Target, a STAS domain-containing protein from Streptomyces: MNIITTLDGPTARISPRGEIDFDALPPLRAAADALPPQVTDVQWDLSHTPFMDIAGLHLLFGPGSGPRHRTTVTGLRDQPLWLLLTAADVNPAVFDLARLLPDVPPARFRPAAA

Starting binder, an antibody Fv: VH: QVQLQESGPGLVKPSETLSLTCTVSGFSVSIRLWHWVRQAPGKGLEWLGVIATGGVTLYNTPFTSRLTISVDTSKNQFSLKLSSVTAADTAVYYCARGESGTFAHWGQGTLVTVSS VL: EIVLTQSPDFQSVTPKEKVTITCRASQSAGNNLHWYQQKPDQSPKLLIKHASTLQSGIPSRFSGSGSGTDFTLTINSLEAEDAATYYCQQNLNYPPTFGQGTKLEIK

Computed backbone of the complex, before any changes:
């Protein structure tokens, strides 16, 4: 799996290319674990991820995500967004989308650009 | 116990905008997933789209250019607008609440006819 | 998109008989396959969720089975009130989709 990591001060942007499934989880976790200690914010750029299964939920919400830093997601495509919406519907306390989404107002990413 | 009820004009002219409102009682529209589903006369069920917490929406592909789903939390309502309608948009329109990936709670449905 | 194909499209059945309706998915839906009953002029009613779990308030003569691509709704000892159209629905992948429906009528 091709994974591009970009650092900008306390923020790391991790950009996987391809589907997120069980086989993708170890290298994605390794990319997050290899980040320098000054990184406090991890942003997953999923703009090149057309599909993810439950492994994506483990990555974004599980203990392997590094519970001490803020995790956000950008570039959600339709299927990954559907997975996140349905997971939050089942258990909103565990799958808190407001925490996962960027500092854009929570109403559907509709602020200034809408 | 959650209840949903669709309301809006039953007749819409071609090329105009179909506009419907779903009034939710017994549950807050601010949580869970809120869906629109339609059924053309004598036909099967077609999912149109969903609105979730914070106004996040996702539409079925054929409708992405014509469909808008919105929520009004002060009235505990969510709404559908479908622009540029044709006779093919004649259907019974249902609102529904998502529950663990199912549609366990439905409105009664409202027939919208697109006719000159 | 996962296409759901039901069989049969239509069936005329005798009361007290066992009825089987099938739903085939074009690719795996896992266990994210649900069944609805719709009577004339009514909204759909959830019967079975997650392939085999009976929804609260639904009679035990209804049951569901299957996983992956092949699913079955069974009505043991059909009653006259079971005359309706039945739909399968999947929500594993976007968009959620419905089967074309199976209409049951009483002989």
């Amino acid at each position: 799996m091709n994974i591009i990591t970009t650092l900008d001060g306390p923020t790391a942007r991790i950009s996987p290319r391809g589907e997120i499934d069980f086989d993708a989880l170890p290298p994605l976790r390794a990319a997050a674990d290899a980040l320098p200690p000054q990184v406090t914010d991890v942003q997953w750029d999923l703009s090149h991820t057309p599909f993810m299964d439950i492994a994506g939920l483990h990555l974004l919400f599980g203990p392997g995500s590094g519970p001490r830093h803020r995790t956000t997601v950008t570039g959600l495509r339709d299927q990954p967004l559907w997975l996140l919406l349905t997971a939050a519907d089942v258990n909103p306390a565990v799958f808190d989308l407001a925490r996962l989404l960027p500092d854009v107002p929570p109403a559907r990413f509709r602020p200034a650009a809408a | 116990q959650v209840q949903l009820q669709e309301s809006g004009p039953g007749l819409v002219k071609p090329s105009e905008t179909l506009s419907l409102t779903c009034t939710v009682s017994g549950f807050s529209v601010s949580i869970r997933l809120w869906h629109w589903v339609r059924q053309a006369p004598g036909k099967g069920l077609e999912w149109l789209g969903v609105i979730a917490t914070g106004g996040v929406t996702l539409y079925n592909t054929p409708f992405t250019s014509r469909l808008t789903i919105s929520v009004d939390t002060s009235k505990n309502q969510f709404s559908l607008k479908l622009s540029s309608v044709t006779a093919a948009d004649t259907a019974v329109y249902y609102c529904a609440r998502g529950e663990s990936g199912t549609f366990a709670h439905w409105g009664q449905g409202t027939l919208v006819t697109v006719s000159s | 998109e996962i296409v759901l194909t039901q069989s049969p499209d239509f069936q005329s059945v005798t009361p007290k008989e066992k009825v089987t309706i099938t739903c085939r998915a074009s690719q795996s839906a896992g266990n994210n396959l649900h069944w609805y009953q719709q009577k004339p002029d009514q909204s759909p009613k959830l019967l079975i969720k997650h392939a085999s779990t009976l929804q609260s308030g639904i009679p035990s003569r209804f049951s569901g089975s299957g996983s992956g691509t092949d699913f079955t709704l069974t009505i043991n000892s059909l009653e006259a009130e079971d005359a309706a159209t039945y739909y399968c629905q999947q929500n594993l992948n976007y968009p959620p989709t419905f089967g074309q429906g199976t209409k049951l009528e009483i002989k």

The site centers on a helical stretch of the target from Asp78 to Asp89. Target Trp82 is surrounded by heavy His35, Trp47 and Leu58 and light Tyr94 and Pro96, while target Asp89 forms a salt bridge with heavy Arg32. Numbering is sequential along each chain and follows no antibody scheme.

All structures and outcomes here are computed, not measured in a lab. Each trial is compared with the parent, the best design so far.

## Trial 1: heavy G55Q

The modeled complex suggests that heavy G55Q leaves binding about unchanged. This CDR-H2 glycine only grazes target Pro106 and Ala107, and glutamine finds no lasting partner. The parent stays.

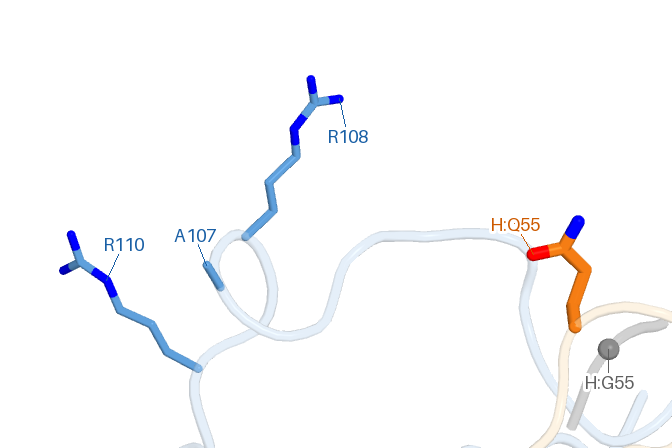
Heavy G55Q, with the old residue in gray, the new in orange, and target Ala107, Arg108 and Arg110 in blue. Only one of the repeated predictions is pictured each time, with dashes for its possible hydrogen bonds; some don't hold up in repeat predictions, and the text doesn't count them.

## Trial 2: light L92H

In the light L92H variant, predicted recognition of the target is intact. Leucine in CDR-L3 just reaches target Trp82, and histidine makes no consistent contact, so little seems to be at stake. Leucine stays.

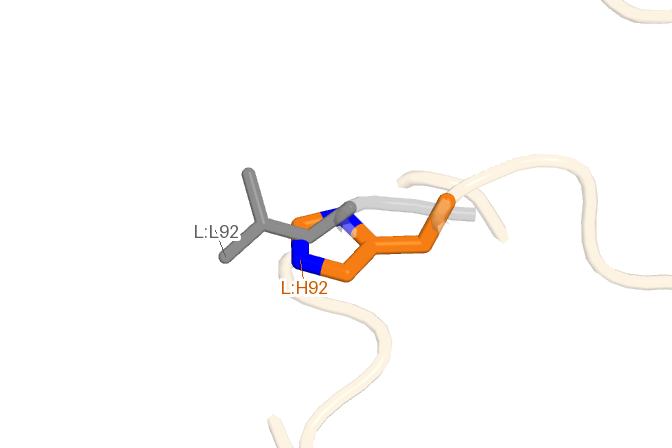
Light L92H, with no target residue near enough to draw.

## Trial 3: light Y94D

The light Y94D edit seems to hurt predicted binding. This CDR-L3 tyrosine rests against target Asp78 and Trp82, whereas the variant cannot be placed reliably. Trading a ring for a negative charge beside Asp78 is a plausible cause. The edit is dropped.

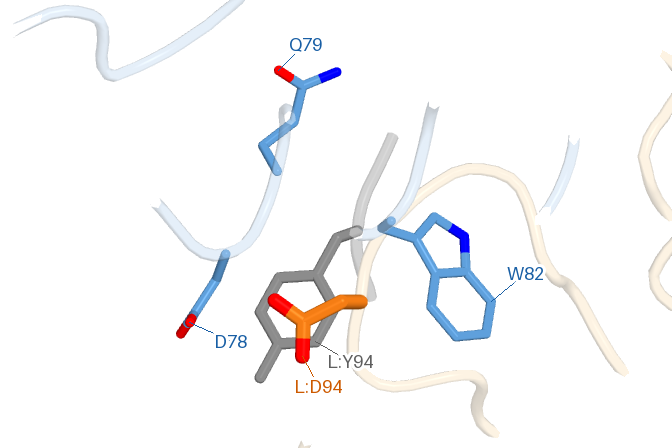
Light Y94D with target Asp78, Gln79 and Trp82.

## Trial 4: light P96L

If light P96L is introduced, binding is expected to weaken sharply. The CDR-L3 proline sits against target Trp82, and leucine yields no dependable pose. The larger side chain may crowd the tryptophan, or the loop may need proline's rigidity. Proline stays.

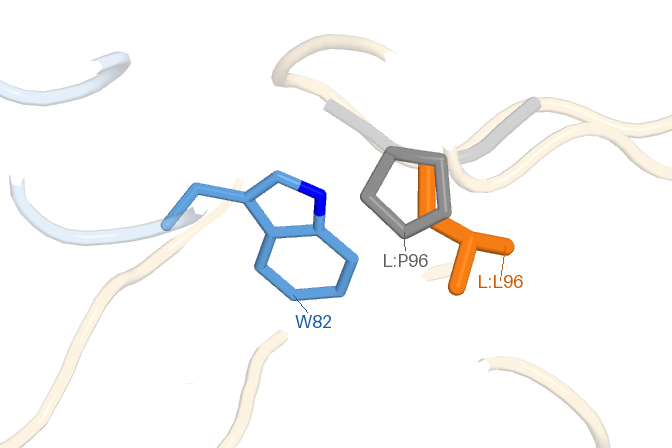
Light P96L laid onto the parent's pose, with target Trp82.

## Trial 5: light P96V

The light P96V variant probably binds worse, according to the prediction. Valine still meets target Trp82, but heavy Val56 loses its contact with target Leu81. This suggests that proline helps seat the wider interface, beyond supplying a nonpolar surface. The parent stays.

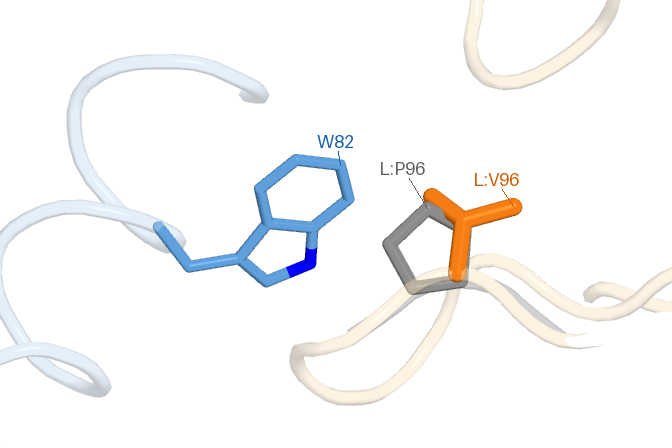
Light P96V and target Trp82, with the parent laid onto the new pose.

## Trial 6: heavy E99K

The edit is heavy E99K, and what follows is impaired predicted binding. Both side chains only brush target Asp89 from CDR-H3, so the contacts do not explain the loss. Glutamate stays.

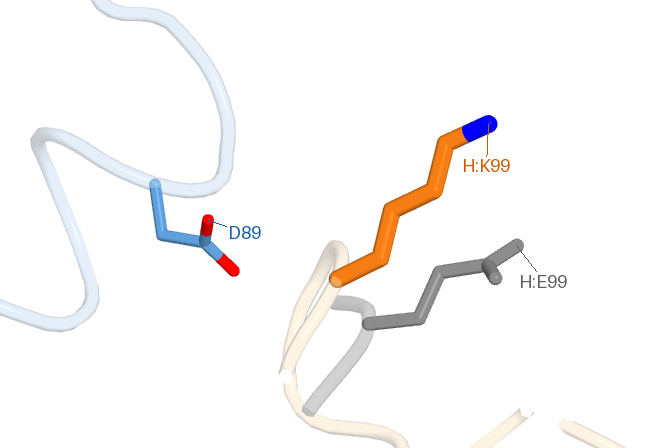
Heavy E99K with target Asp89.

## Trial 7: heavy G54M, light N91D and Y94R

Modeling suggests that heavy G54M with light N91D and Y94R greatly loosens binding. In the parent, heavy Gly54 in CDR-H2 skims target Pro106, the light Asn91 backbone in CDR-L3 hydrogen-bonds to target Trp82, and light Tyr94 lies against target Asp78 and Trp82. The variant has no reliable pose. New charges around the tryptophan may be costly, but no single edit can be blamed. None is kept.

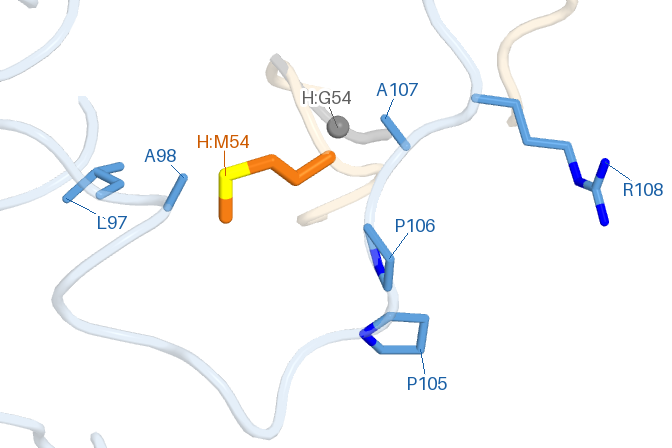
Heavy G54M with target Leu97, Ala98 and Pro105 through Arg108.

## Trial 8: heavy V56W

In the heavy V56W variant, predicted recognition is about the same. Valine in CDR-H2 touches target Leu81, while tryptophan reaches target Leu101 and Val104 instead. One hydrophobic patch appears to be traded for another without net gain. Valine stays.

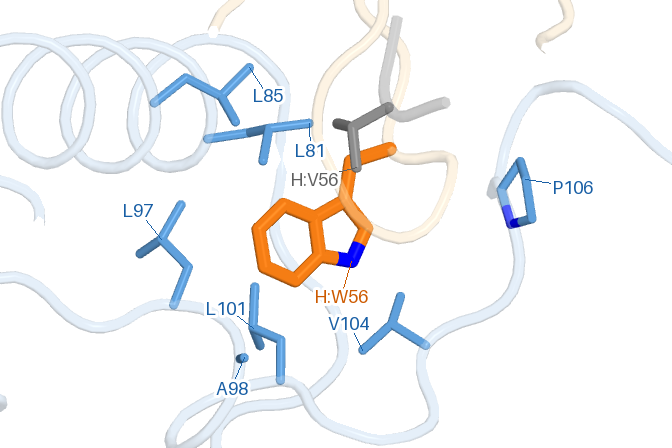
Heavy V56W with target residues including Leu81, Leu101 and Val104.

## Trial 9: heavy T53R and V56I, light Y94H

Together, heavy T53R, heavy V56I and light Y94H seem to help predicted binding. Heavy position 53 in CDR-H2 has no persistent target contact before or after. Heavy Ile56 leans on target Leu85, where valine met Leu81, and light His94 keeps a ring against target Asp78 and Trp82. A better hydrophobic fit is possible, but the credit cannot be divided. All three edits enter the new parent.

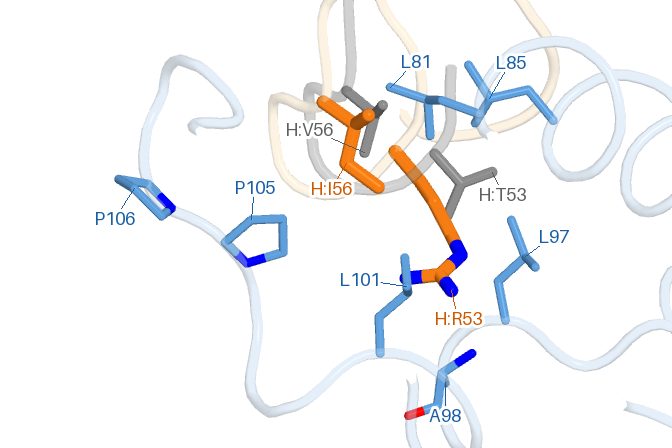
Heavy V56I and T53R with target residues including Leu81, Leu85 and Leu101.

## Trial 10: heavy L33I, V50L and G54T

If heavy L33I, V50L and G54T are introduced, binding is expected to weaken greatly. In the parent, heavy Leu33 in CDR-H1 contacts target Asp89. In CDR-H2, Val50 grazes target Trp82 and Gly54 has no regular partner. The variant cannot be positioned with confidence. Reshaped side chains near the helix may fit poorly, though the edits are not separated. All are dropped.

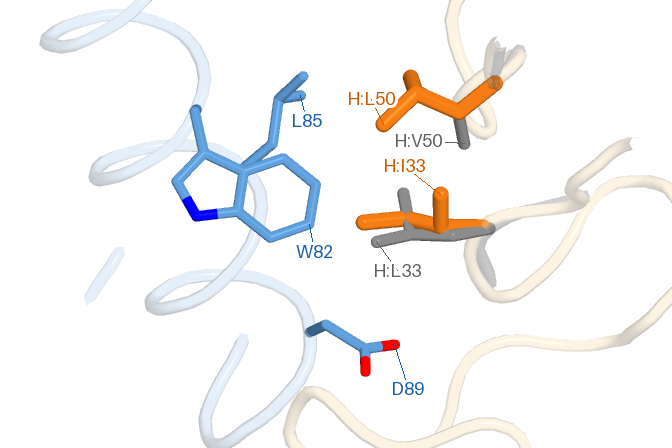
Heavy L33I and V50L with target Trp82, Leu85 and Asp89.

## Trial 11: light N91S

The light N91S variant is predicted to bind better. The hydrogen bond to target Trp82 comes from the binder's backbone and survives. Elsewhere, heavy Leu33 gains contact with target Thr86, and light Asn93 with target Gln79. The smaller serine may let neighboring residues settle against the helix. This variant becomes the parent.

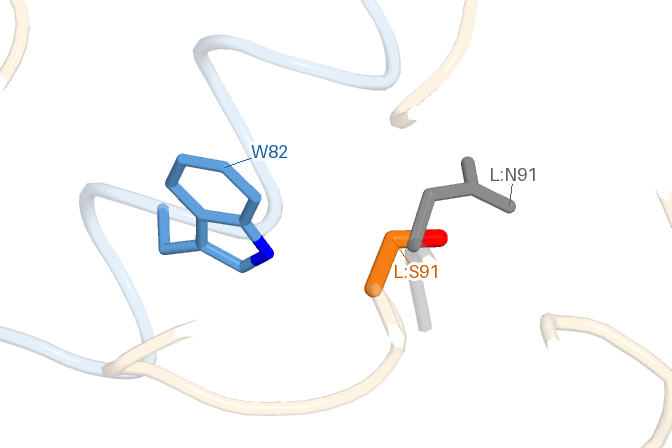
Light N91S with target Trp82.

## Trial 12: light H94I

The edit is light H94I, with no net effect on predicted binding. Isoleucine meets target Asp78, Gln79 and Trp82 as histidine does, so a ring appears dispensable. The pose shifts: heavy Glu99 gains a backbone hydrogen bond to target Asp89, and light Leu92 gains one to Gln79 and touches target Phe51, while light Asn93 leaves Gln79. Histidine stays.

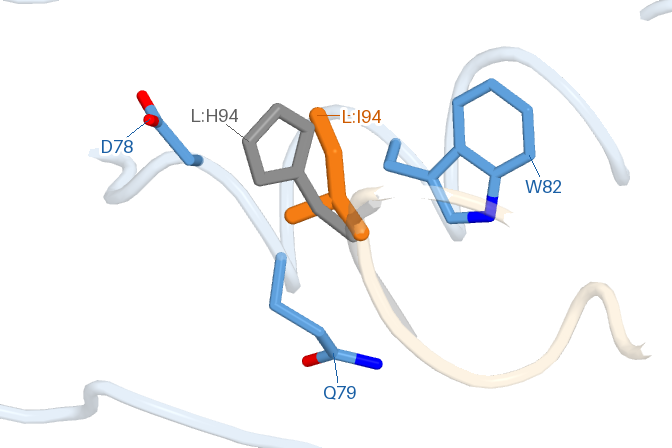
Light H94I with target Asp78, Gln79 and Trp82, the parent laid onto the new pose.

## Trial 13: heavy L58I, light S91V and L92F

The modeled complex suggests that heavy L58I with light S91V and L92F greatly loosens binding. Heavy Ile58 in CDR-H2 retains target Asp78, Leu81, Trp82 and Leu85, and light Val91 keeps the backbone bond to Trp82. Light Phe92 brushes Trp82 but no longer target Gln79, which light Asn93 and His94 also lose.

Heavy Arg32 gains a hydrogen bond to the target Asp89 backbone, and heavy Ala52 meets Leu85. The separation of CDR-L3 from Gln79 may outweigh these gains, but the responsible edit is unknown. The parent stays.

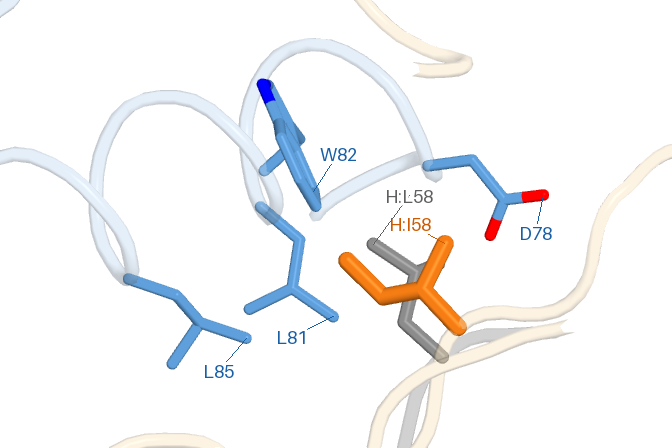
Heavy L58I with target Asp78, Leu81, Trp82 and Leu85.

## Trial 14: heavy S28N

In the heavy S28N variant, predicted recognition is intact. Neither residue at this CDR-H1 position engages the target consistently, which probably explains the tie. Serine stays.

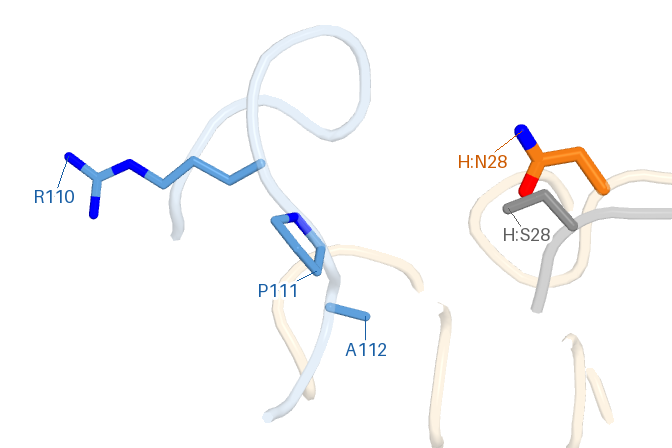
Heavy S28N with target Arg110, Pro111 and Ala112.

## Trial 15: heavy H35I, L58I and G98R

Combining heavy H35I, L58I and G98R seems to hurt predicted binding badly. In the parent, heavy His35 in CDR-H1 and Leu58 both flank target Trp82, and heavy Gly98 in CDR-H3 skims target Asp89. No trustworthy pose emerges for the variant. The tryptophan pocket may be distorted, or arginine may lack room. L58I also appears in trial 13 but is never tested alone. None is kept.

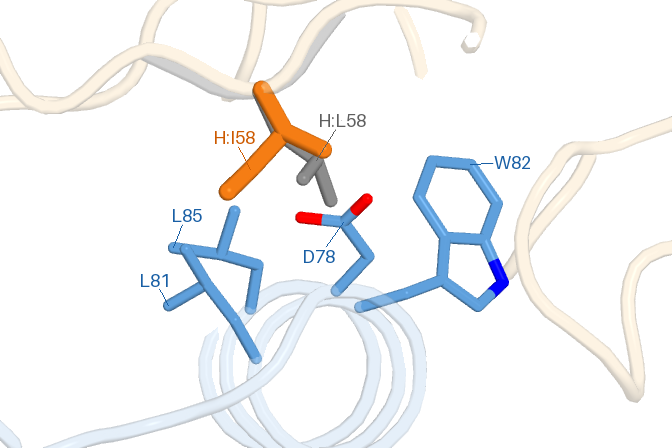
Heavy L58I laid onto the parent's pose, with target Asp78, Leu81, Trp82 and Leu85.

## Trial 16: heavy S100G

If heavy S100G is introduced, binding is expected to improve. This CDR-H3 position hydrogen-bonds to target Asp89 through its backbone, with either residue. Light Leu92 gains a backbone hydrogen bond to target Gln79 as light Asn93 loses contact there. Glycine's flexibility may ease the loop's fit. The edit is carried forward.

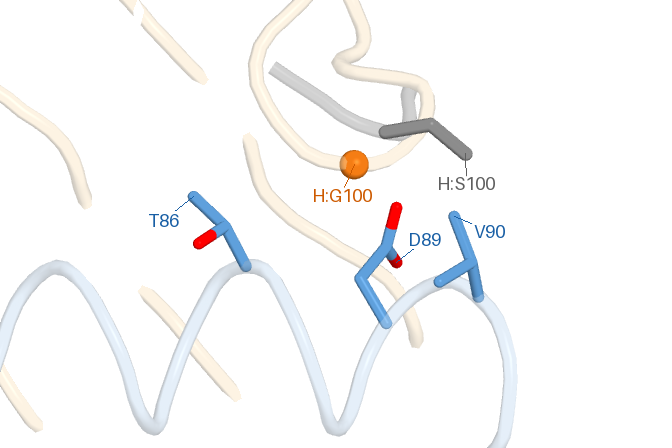
Heavy S100G with target Thr86, Asp89 and Val90.

## Trial 17: light P96M

The light P96M variant is predicted to bind far worse. Methionine still touches target Trp82, but the pose moves. Heavy Trp47 loses its packing against Trp82, heavy Arg32 against target Asp89, and heavy Leu33 against target Thr86. As with valine, replacing proline seems to disturb how the heavy chain sits. The parent stays.

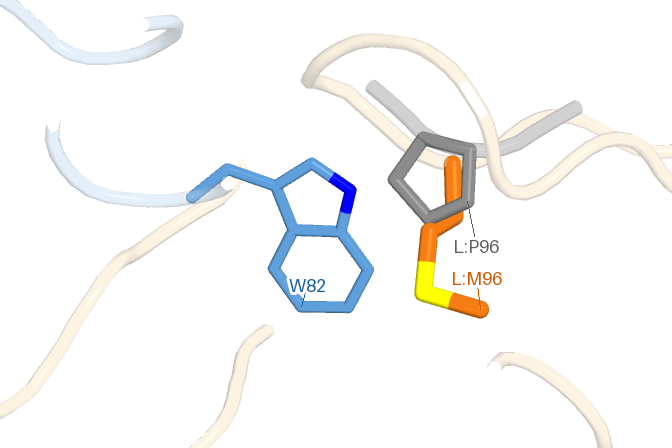
Light P96M with target Trp82.

## Best design and target preferences

The best design comes from trial 16 and is predicted to bind far better than the start. It carries heavy T53R, V56I and S100G with light N91S and Y94H.

Final sequence: VH: QVQLQESGPGLVKPSETLSLTCTVSGFSVSIRLWHWVRQAPGKGLEWLGVIARGGITLYNTPFTSRLTISVDTSKNQFSLKLSSVTAADTAVYYCARGEGGTFAHWGQGTLVTVSS VL: EIVLTQSPDFQSVTPKEKVTITCRASQSAGNNLHWYQQKPDQSPKLLIKHASTLQSGIPSRFSGSGSGTDFTLTINSLEAEDAATYYCQQSLNHPPTFGQGTKLEIK

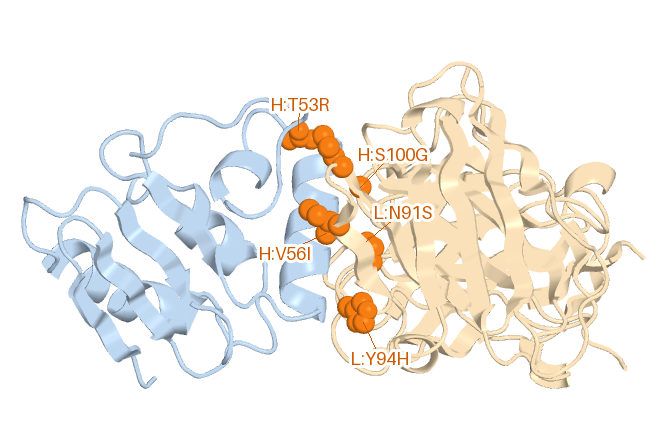
The final complex, with the target pale blue, the binder pale orange and side chains that differ from the start as orange spheres.

The predictions favor a snug pocket for target Trp82, lined by heavy His35, Trp47 and Leu58 and light His94 and Pro96. Light position 94 accepts histidine or isoleucine. Hydrophobic side chains at heavy 33, 56 and 58 cover the patch around target Leu81 and Leu85, and heavy Arg32 supplies a positive charge for target Asp89. Small residues are favored at light 91 (serine) and heavy 100 (glycine), whose backbones bond to Trp82 and Asp89, respectively.

The predictions disfavor aspartate at light 94, lysine at heavy 99, and every tested replacement for light Pro96, even though all are hydrophobic.